The target is cytokinin riboside 5'-monophosphate phosphoribohydrolase from Actinomycetota.

Target sequence: MCVFLSSSEQIDRRYFELAEQLGTQMCERGINLVSGGGGISTMGALARAVRSGGGHTTGVIPRRLMALEVGDVDADELLVTSDMRDSKALMDRRSDAFLALPGGLGTLEELVEVWVGRTLGMHKKPVVILDPWNDFAALRDLVEGLKRSGLVRDEAAADATWCATIDEALDVIESGWRSGEGRILPESGDVEHPDEWLEAD

Starting nanobody, numbered sequentially along the chain: QVQLQESGGGLVQPGGSLRLSCAASGDISNFLFTGWYRQSPGKQRELVATIDDNGEINHVYSVKGRFTISRENAKNAWYLQMNSLKPEDTGVYYCHAVGLYQSQSWGQGTQVTVSS

Co-folded model of the target and the binder:
Amino acid sequence: MCVFLSSSEQIDRRYFELAEQLGTQMCERGINLVSGGGGISTMGALARAVRSGGGHTTGVIPRRLMALEVGDVDADELLVTSDMRDSKALMDRRSDAFLALPGGLGTLEELVEVWVGRTLGMHKKPVVILDPWNDFAALRDLVEGLKRSGLVRDEAAADATWCATIDEALDVIESGWRSGEGRILPESGDVEHPDEWLEAD
Amino acid sequence: QVQLQESGGGLVQPGGSLRLSCAASGDISNFLFTGWYRQSPGKQRELVATIDDNGEINHVYSVKGRFTISRENAKNAWYLQMNSLKPEDTGVYYCHAVGLYQSQSWGQGTQVTVSS
Repeated sequence: MCVFLSSSEQIDRRYFELAEQLGTQMCERGINLVSGGGGISTMGALARAVRSGGGHTTGVIPRRLMALEVGDVDADELLVTSDMRDSKALMDRRSDAFLALPGGLGTLEELVEVWVGRTLGMHKKPVVILDPWNDFAALRDLVEGLKRSGLVRDEAAADATWCATIDEALDVIESGWRSGEGRILPESGDVEHPDEWLEAD
Repeated sequence: QVQLQESGGGLVQPGGSLRLSCAASGDISNFLFTGWYRQSPGKQRELVATIDDNGEINHVYSVKGRFTISRENAKNAWYLQMNSLKPEDTGVYYCHAVGLYQSQSWGQGTQVTVSS
């Protein structure tokens, strides 16, 4: 599962606690982490929590951010890419679901990209927004307004699921997987066109 | 996978010098970043210095002016020259490398002890 979240250090402790609790509950459910490969802030706190529970962590970080000494070198796998676009493509290729926590412009960019990708049929992976404190309320209101104007289809808006709790978010993701969403590798007779998703070069 | 091996650690008095070497089992010319990390007792592993494939160097402020990193692609090795050593520099030193679109590699570590 790929998680998008803040790289900012000067934020309320509640965001660090949310990331830590998410990492613990992911491990309880046997869910591994794919992230932007940062070793600081809530991204670092999440990765450490997953590893402390015995979960596997994959970080995907562009060269420029690695040069800023923010890379999670304690990750089980750390992949350095040439730029941000390659990092996002590789995170998608390595992931069977997407979960956004409260974050900044980078989190919003990553969220909207995978949300649009689902609406366009580029992938069939769960897209979930975990927003316990309504930090993204303005985004939700904006999307509702764009629906009323006809700029966003109802089905497209519904391709991301809004959750208030970790249990709700992980339940939605696991429910999606049980319905056949999120497949990365083909299993005999189980998947529709999985090779097209894995062979995107 | 390329294997990394550190050498040159040991016991030294404050103000002394050590030279660490990292030997790779294969060609390092494709490594984007090569470097050194250290872990002091009871602390997380921290960056000491890196040198990239263009020769650009980055290092933690506490070692600036005392430590010098260098890289020799022809010898599949990189080095850390440590001068003016302090007790705070005590720890296990690890060599580290990462290539573009490839998993990172770690050495097994070499002990550096700075004590009177």

All structures and binding effects described here are computed predictions, not experimental measurements.

## Variant 1: Asp53Trp + Leu100Glu

What is modeled here is Asp53Trp + Leu100Glu, and it appears to impair binding relative to the starting design, our first reference. In that design, the binder's Asp53 in CDR2 forms a salt bridge with the target's Arg63, while Leu100 in CDR3 rests against the target's Thr81 and Ser82.

The variant cannot be placed on the target reliably, so its contacts are unknown. Removing a charge pair could hurt, as could putting a carboxylate where a hydrophobic side chain sat. Both substitutions are dropped.

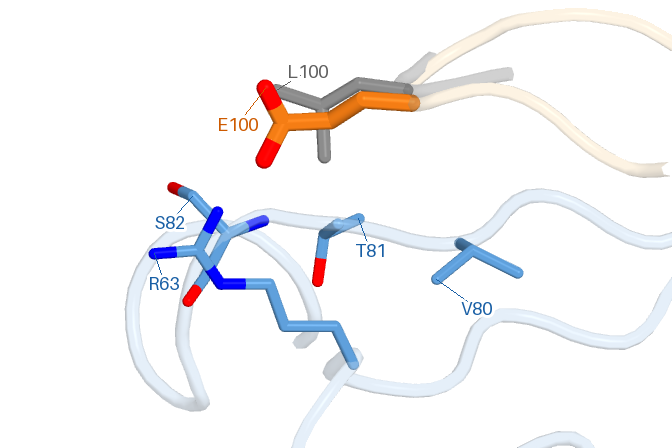
Leu100Glu near the target's Arg63, Val80, Thr81 and Ser82, with the old side chain in gray, the new one in orange and target residues in blue. Here and below, any dashes link polar atoms that lie close in one sampled model; a bond that most other predictions lack is treated as absent in the text.

## Variant 2: Asn54Glu + Ser103Asn

Asn54Glu + Ser103Asn makes predicted binding stronger. Position 54 in CDR2 only grazes the target's Arg63, before and after. In CDR3, Ser103 hardly engages the target, whereas Asn103 hydrogen-bonds to the backbone of the target's Asp76 and Leu78 and lies against Glu77.

Asparagine reaches farther than serine, and its amide can both donate and accept hydrogen bonds, a good match for exposed backbone where a loop enters a strand. That is a plausible source of the gain, though Glu54 may contribute. This variant becomes the reference.

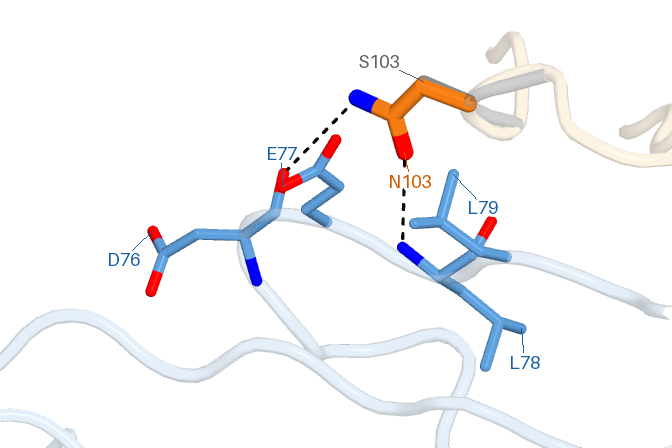
Ser103Asn beside the target's Asp76, Glu77, Leu78 and Leu79.

## Variant 3: Val98Ile + Gly99Lys

The Val98Ile + Gly99Lys mutant should bind more avidly than the reference. In CDR3, Ile98 sits against the target's Val80, as valine did. Gly99 only brushed that residue, and Lys99 finds no stable partner. The binder's Phe33 also loses touch with the target's Ala67, and Leu100 with Ser82.

These contacts do not explain the improvement. Isoleucine may fill the hydrophobic space better, or replacing glycine may stiffen the loop. Both substitutions enter the reference.

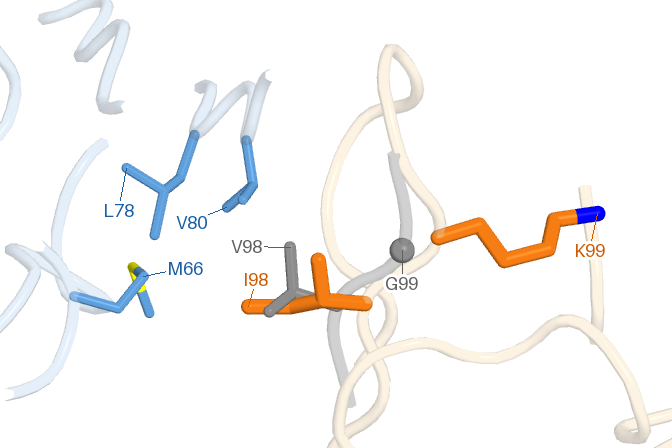
Val98Ile + Gly99Lys with the target's Met66, Leu78 and Val80.

## Variant 4: Gln102Glu

For Gln102Glu, predicted binding holds about steady. Gln102 in CDR3 skims the target's Leu78, Leu79 and Asp201, and glutamate keeps only the faint contact with the leucines. A side chain so loosely engaged apparently has little to gain or lose from a negative charge. The reference keeps glutamine.

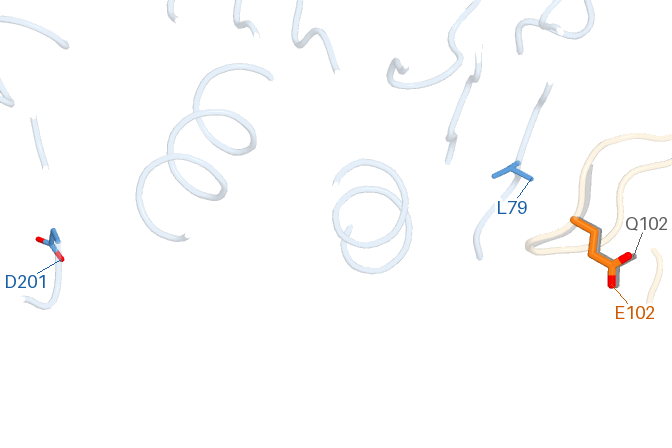
Gln102Glu with the target's Leu79 and Asp201.

## Variant 5: Leu32Arg + Ile98Glu

Following Leu32Arg + Ile98Glu, the binder is expected to bind far less tightly. In the reference, Leu32 in CDR1 leans on the target's Arg63 and Val80, and Ile98 also covers Val80.

No dependable binding geometry emerges for the variant, but the old one suggests two problems. Arg32 would bring a positive charge close to the target's Arg63, and Glu98 would press a carboxylate against a nonpolar surface. Neither is kept.

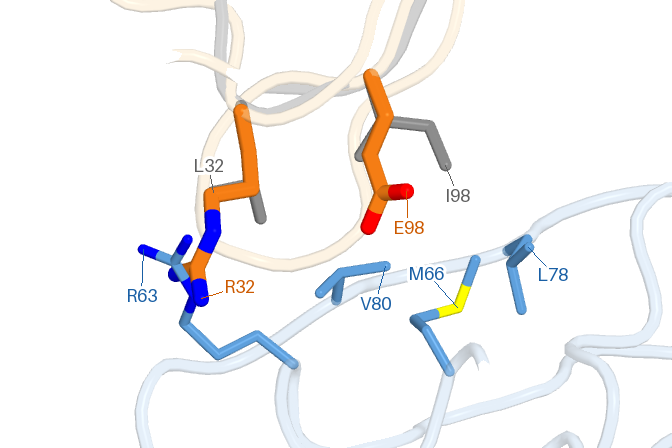
Leu32Arg + Ile98Glu laid onto the earlier design's pose, with the target's Arg63, Met66, Leu78 and Val80.

## Variant 6: Leu100Pro + Asn103Asp

Leu100Pro + Asn103Asp appears to impair binding in the model. The binder's Leu100 covers the target's Val80 and Thr81, while proline scarcely reaches Val80. Asp103 still lies against the target's Glu77 and hydrogen-bonds to the Leu78 backbone, but loses the bond to Asp76.

Aspartate has asparagine's shape without its side-chain hydrogen-bond donor, and here it places a negative charge next to the target's Glu77. Repulsion and lost packing could both contribute. The reference stands.

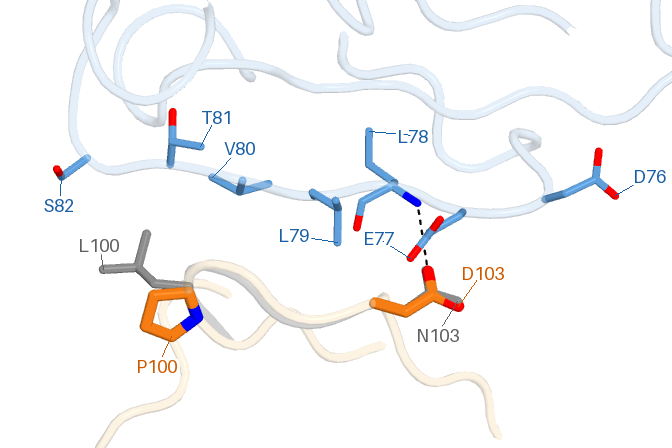
Leu100Pro + Asn103Asp along the target's residues Asp76 through Ser82.

## Variant 7: Leu32Asp + Phe33Leu

Leu32Asp + Phe33Leu makes predicted binding weaker. In CDR1, Asp32 gives up leucine's packing on the target's Arg63 and Val80, with only a backbone hydrogen bond to Arg63 in its place. Phe33 rested on the target's Met66, but Leu33 makes no lasting contact.

Elsewhere, the binder's Asp52 and Leu100 gain contact with the target's Arg63 and Ser82, respectively, and Asn103 loses its bond to the Asp76 backbone. The gains seem too small to replace CDR1's hydrophobic packing, and the pair is set aside.

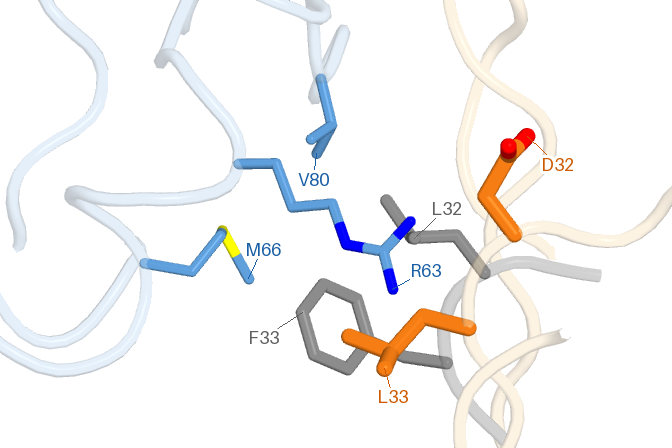
Leu32Asp + Phe33Leu with the target's Arg63, Met66 and Val80.

## Variant 8: Ile98Val + Gln104Ile

The Ile98Val + Gln104Ile mutant should bind less avidly than the reference. Val98 still meets the target's Val80. In CDR3, Ile104 preserves glutamine's packing on the target's Val73 and Leu78, along with its main-chain hydrogen bond to Leu78. It cannot reproduce the side-chain bonds to the backbone of Val73 and Ala75.

The binder's Phe33, Leu47 and Leu100 pick up contacts with the target's Ala67, Glu69 and Ser82, respectively, apparently without compensating. The missing amide is a likely cost, although the smaller residue at 98 may matter too. The reference is unchanged.

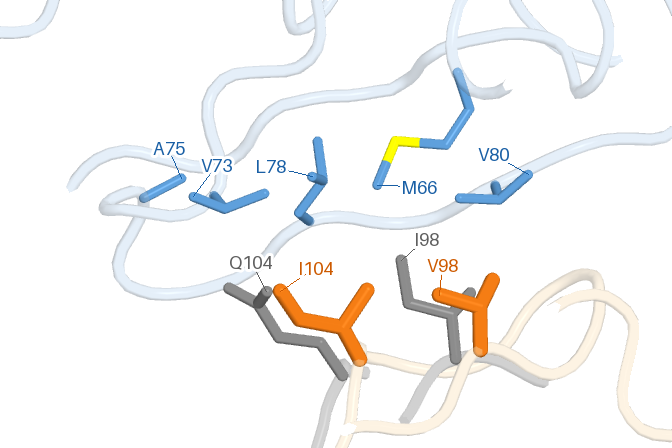
Ile98Val + Gln104Ile with the target's Met66, Val73, Ala75, Leu78 and Val80.

## Variant 9: Asn103Arg

With Asn103Arg, predicted binding worsens. Arginine might seem a natural partner for the target's Glu77, but it only lies against it, without a salt bridge. Asparagine's bonds to the target's Asp76 and Leu78 backbone disappear, as does the main-chain bond from the binder's Gln104 to Leu78. The binder's Tyr101 gains a contact with the target's Trp197.

This single substitution suggests that hydrogen-bond geometry matters more here than complementary charge. Asn103 stays.

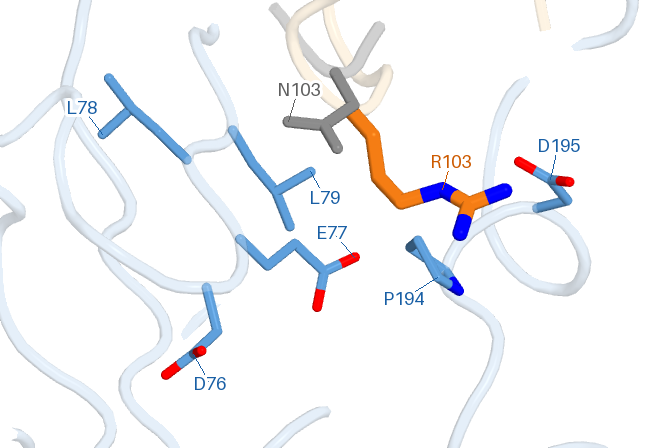
Asn103Arg with the target's Asp76 through Leu79, Pro194 and Asp195.

## Variant 10: Leu32Val + Leu100Thr

Following Leu32Val + Leu100Thr, the binder is expected to bind about as tightly as the reference. Val32 maintains leucine's contacts with the target's Arg63 and Val80. Thr100 still touches the target's Val80 but no longer Thr81. Both substitutions could be harmless, or their effects could cancel. The pair is not adopted.

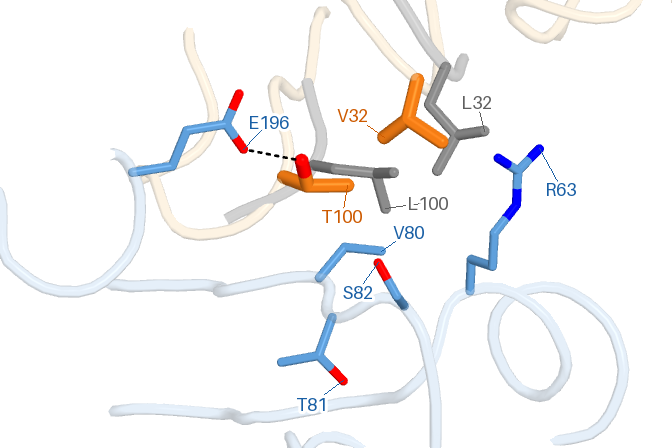
Leu32Val + Leu100Thr with the target's Arg63, Val80, Thr81, Ser82 and Glu196.

## Variant 11: Leu32Val

Modeled alone, Leu32Val appears to enhance binding. Valine stays against the target's Arg63 and lets go of Val80, while the binder's Leu100 regains contact with the target's Ser82. The contacts offer only a partial explanation, but a compact residue in CDR1 may let CDR3 settle more comfortably.

This variant differs from the previous one only at position 100, implying that threonine there offset valine's benefit. Val32 joins the reference.

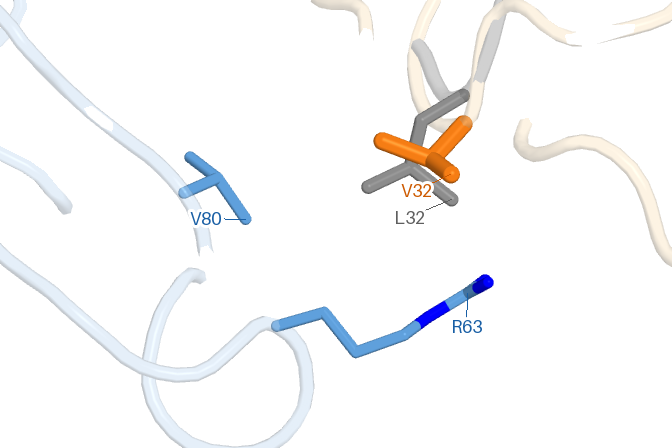
Leu32Val with the target's Arg63 and Val80.

## Variant 12: Phe33Trp + Asn103Arg

Phe33Trp + Asn103Arg makes predicted binding weaker. The binder's Phe33 touches the target's Arg63 and Met66, while tryptophan shifts to Met66 and Ala67. Arg103 loses asparagine's backbone bonds and has no persistent target contact.

The binder's Asp52 also loses the salt bridge it makes with the target's Arg63 in the reference, and Gln104 loses its bonds to the Ala75 and Leu78 backbone. Since Asn103Arg was already unfavorable alone, tryptophan's own effect remains unclear. Neither is retained.

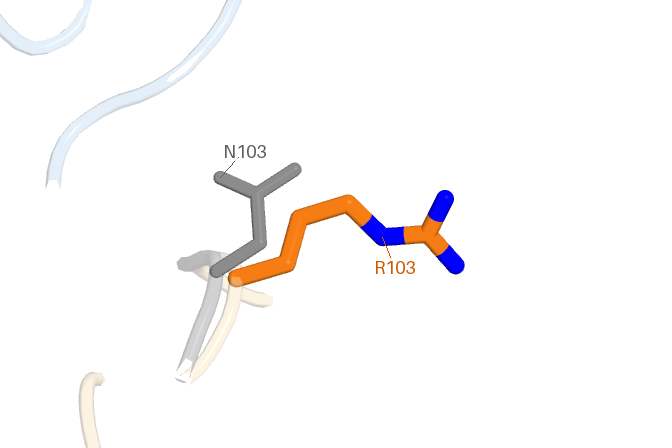
Asn103Arg with the old binder laid onto the new pose, where no target residue is close enough to be drawn.

## Variant 13: Tyr101Ser

The Tyr101Ser mutant should bind less avidly than the reference. Tyr101 in CDR3 packs against the target's Thr81 and Asp86, and hydrogen-bonds to Asp86 and to both the side chain and backbone of Ser82. Its main chain also pairs with the target's Val80.

Serine keeps only that main-chain bond. It has a hydroxyl too, but presumably needs the ring's length to deliver it and the ring's surface to pack. Tyrosine stays.

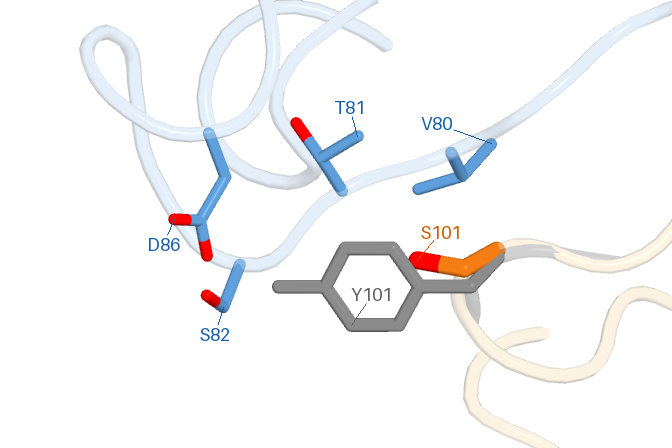
Tyr101Ser with the target's Val80, Thr81, Ser82 and Asp86.

## Variant 14: Ile98Phe + Gln104Val

For Ile98Phe + Gln104Val, predicted binding worsens sharply. Phe98 spreads beyond the target's Val80 to Met66, Val73 and Leu78. Val104, however, loses glutamine's hydrogen bonds and its packing on Val73, and only just reaches Leu78. The binder's Tyr101 also stops packing against the target's Asp86.

The larger ring may crowd CDR3 out of position, valine may remove an anchor, or both. The reference remains as it is.

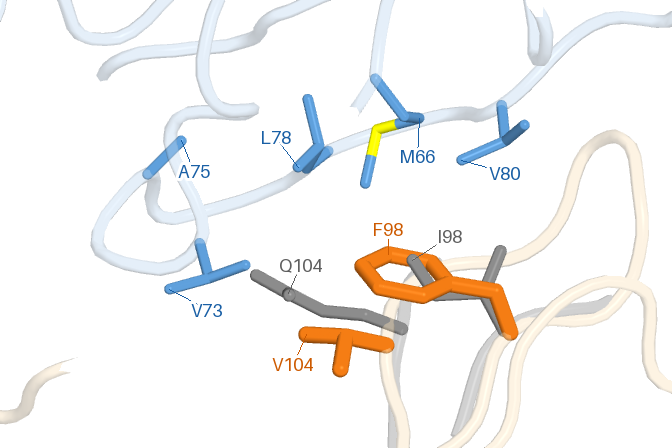
Ile98Phe + Gln104Val with the target's Met66, Val73, Ala75, Leu78 and Val80.

## Variant 15: Tyr101Asn + Asn103Leu

Following Tyr101Asn + Asn103Leu, the binder is expected to bind less tightly. Asn101 keeps the main-chain bond to the target's Val80 but none of tyrosine's other contacts. Leu103 rests on the target's Glu77 without asparagine's hydrogen bonds, and the binder's Gln104 loses its bonds to the target's Ala75 and Leu78 backbone.

As with arginine at 103, the neighboring residue loosens too, suggesting that these CDR3 bonds support one another. Both substitutions are discarded.

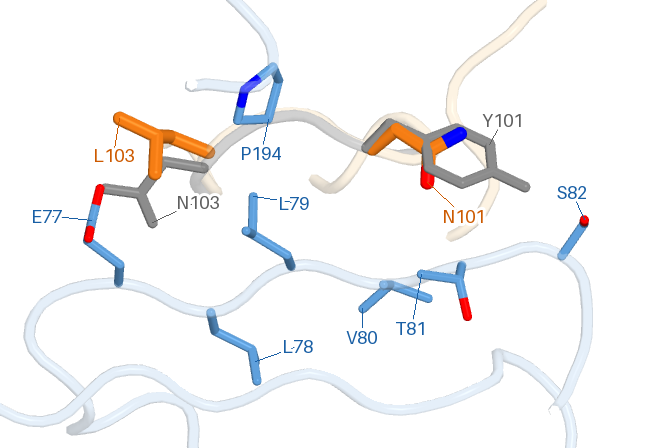
Tyr101Asn + Asn103Leu along the target's Glu77 through Ser82, with Pro194.

## Variant 16: Val32Trp

Val32Trp appears to impair binding severely in the model. Where the binder's valine touches only the target's Arg63, tryptophan also reaches Val80, Thr81 and Ser82. That is the surface the binder's Leu100 and Tyr101 already use, so the indole may compete with CDR3 for room. This fits the earlier preference for valine over leucine, and Val32 stays.

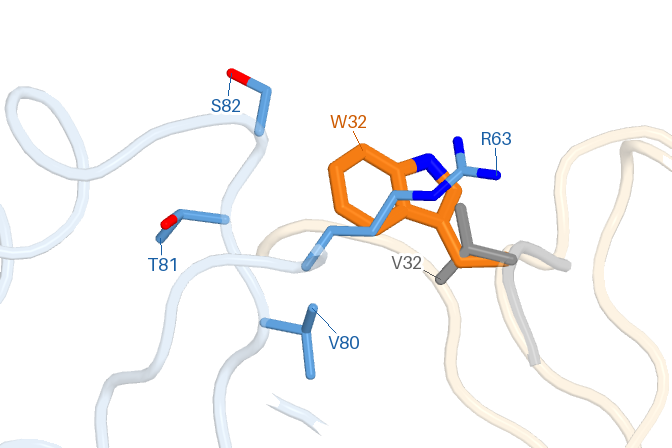
Val32Trp with the target's Arg63, Val80, Thr81 and Ser82.

## Variant 17: Tyr101Leu

Tyr101Leu makes predicted binding weaker. Leucine keeps the main-chain bond to the target's Val80 and the packing on Thr81, but loses tyrosine's interactions with Ser82 and Asp86. The binder's Gln104 also loses its main-chain bond to the target's Leu78.

Together with the serine and asparagine variants, this suggests that neither a small polar group nor hydrophobic bulk is enough. Tyrosine supplies reach, surface and a hydroxyl together, and it is retained.

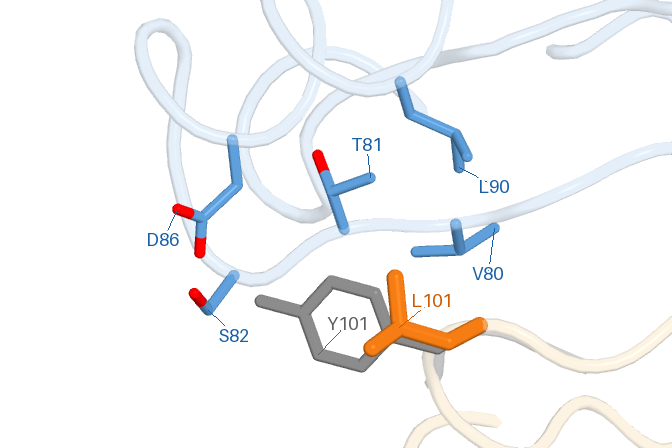
Tyr101Leu with the target's Val80, Thr81, Ser82, Asp86 and Leu90.

## The final design

The best design is variant 11, which carries Leu32Val + Asn54Glu + Val98Ile + Gly99Lys + Ser103Asn. It is predicted to bind far better than the starting nanobody, and its interface is modeled with confidence.

Final sequence: QVQLQESGGGLVQPGGSLRLSCAASGDISNFVFTGWYRQSPGKQRELVATIDDEGEINHVYSVKGRFTISRENAKNAWYLQMNSLKPEDTGVYYCHAIKLYQNQSWGQGTQVTVSS

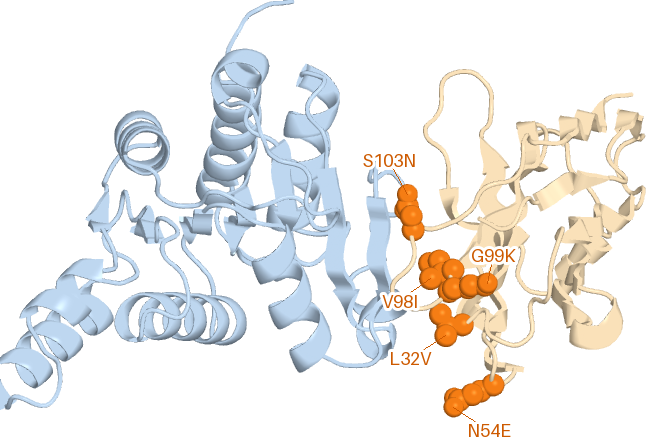
The whole final complex, with the target in pale blue, the binder in pale orange and the side chains that differ from the start as orange spheres.

## What this target wants

The predictions favor a CDR3 that follows the target's loop and strand from Val73 to Ser82, satisfying exposed backbone along the way. Tyr101 anchors one end at the target's Ser82 and Asp86, and the neutral amides of Asn103 and Gln104 secure the other. Between them, the target's Val80 suits medium-sized aliphatic side chains such as the binder's Ile98 and Leu100.

Around the target's Arg63 and Met66, the favored arrangement is a small hydrophobic residue at binder position 32 and phenylalanine at 33, with Asp52 and Asp53 forming salt bridges to Arg63. In the framework, Tyr37 and Trp106 cover the target's Val73 and Arg45 pairs with Asp74, though these positions were never varied.

The predictions argue against bulk at binder position 32, arginine at 103 and shorter replacements for Tyr101. With less certainty, because the substitutions came in pairs, they also disfavor charges on the hydrophobic patch, an acid beside the target's Glu77, an aromatic ring at 98 and the loss of the amide at 104. On this surface, well-placed hydrogen bonds and side chains of the proper size appear to matter more than touching additional residues.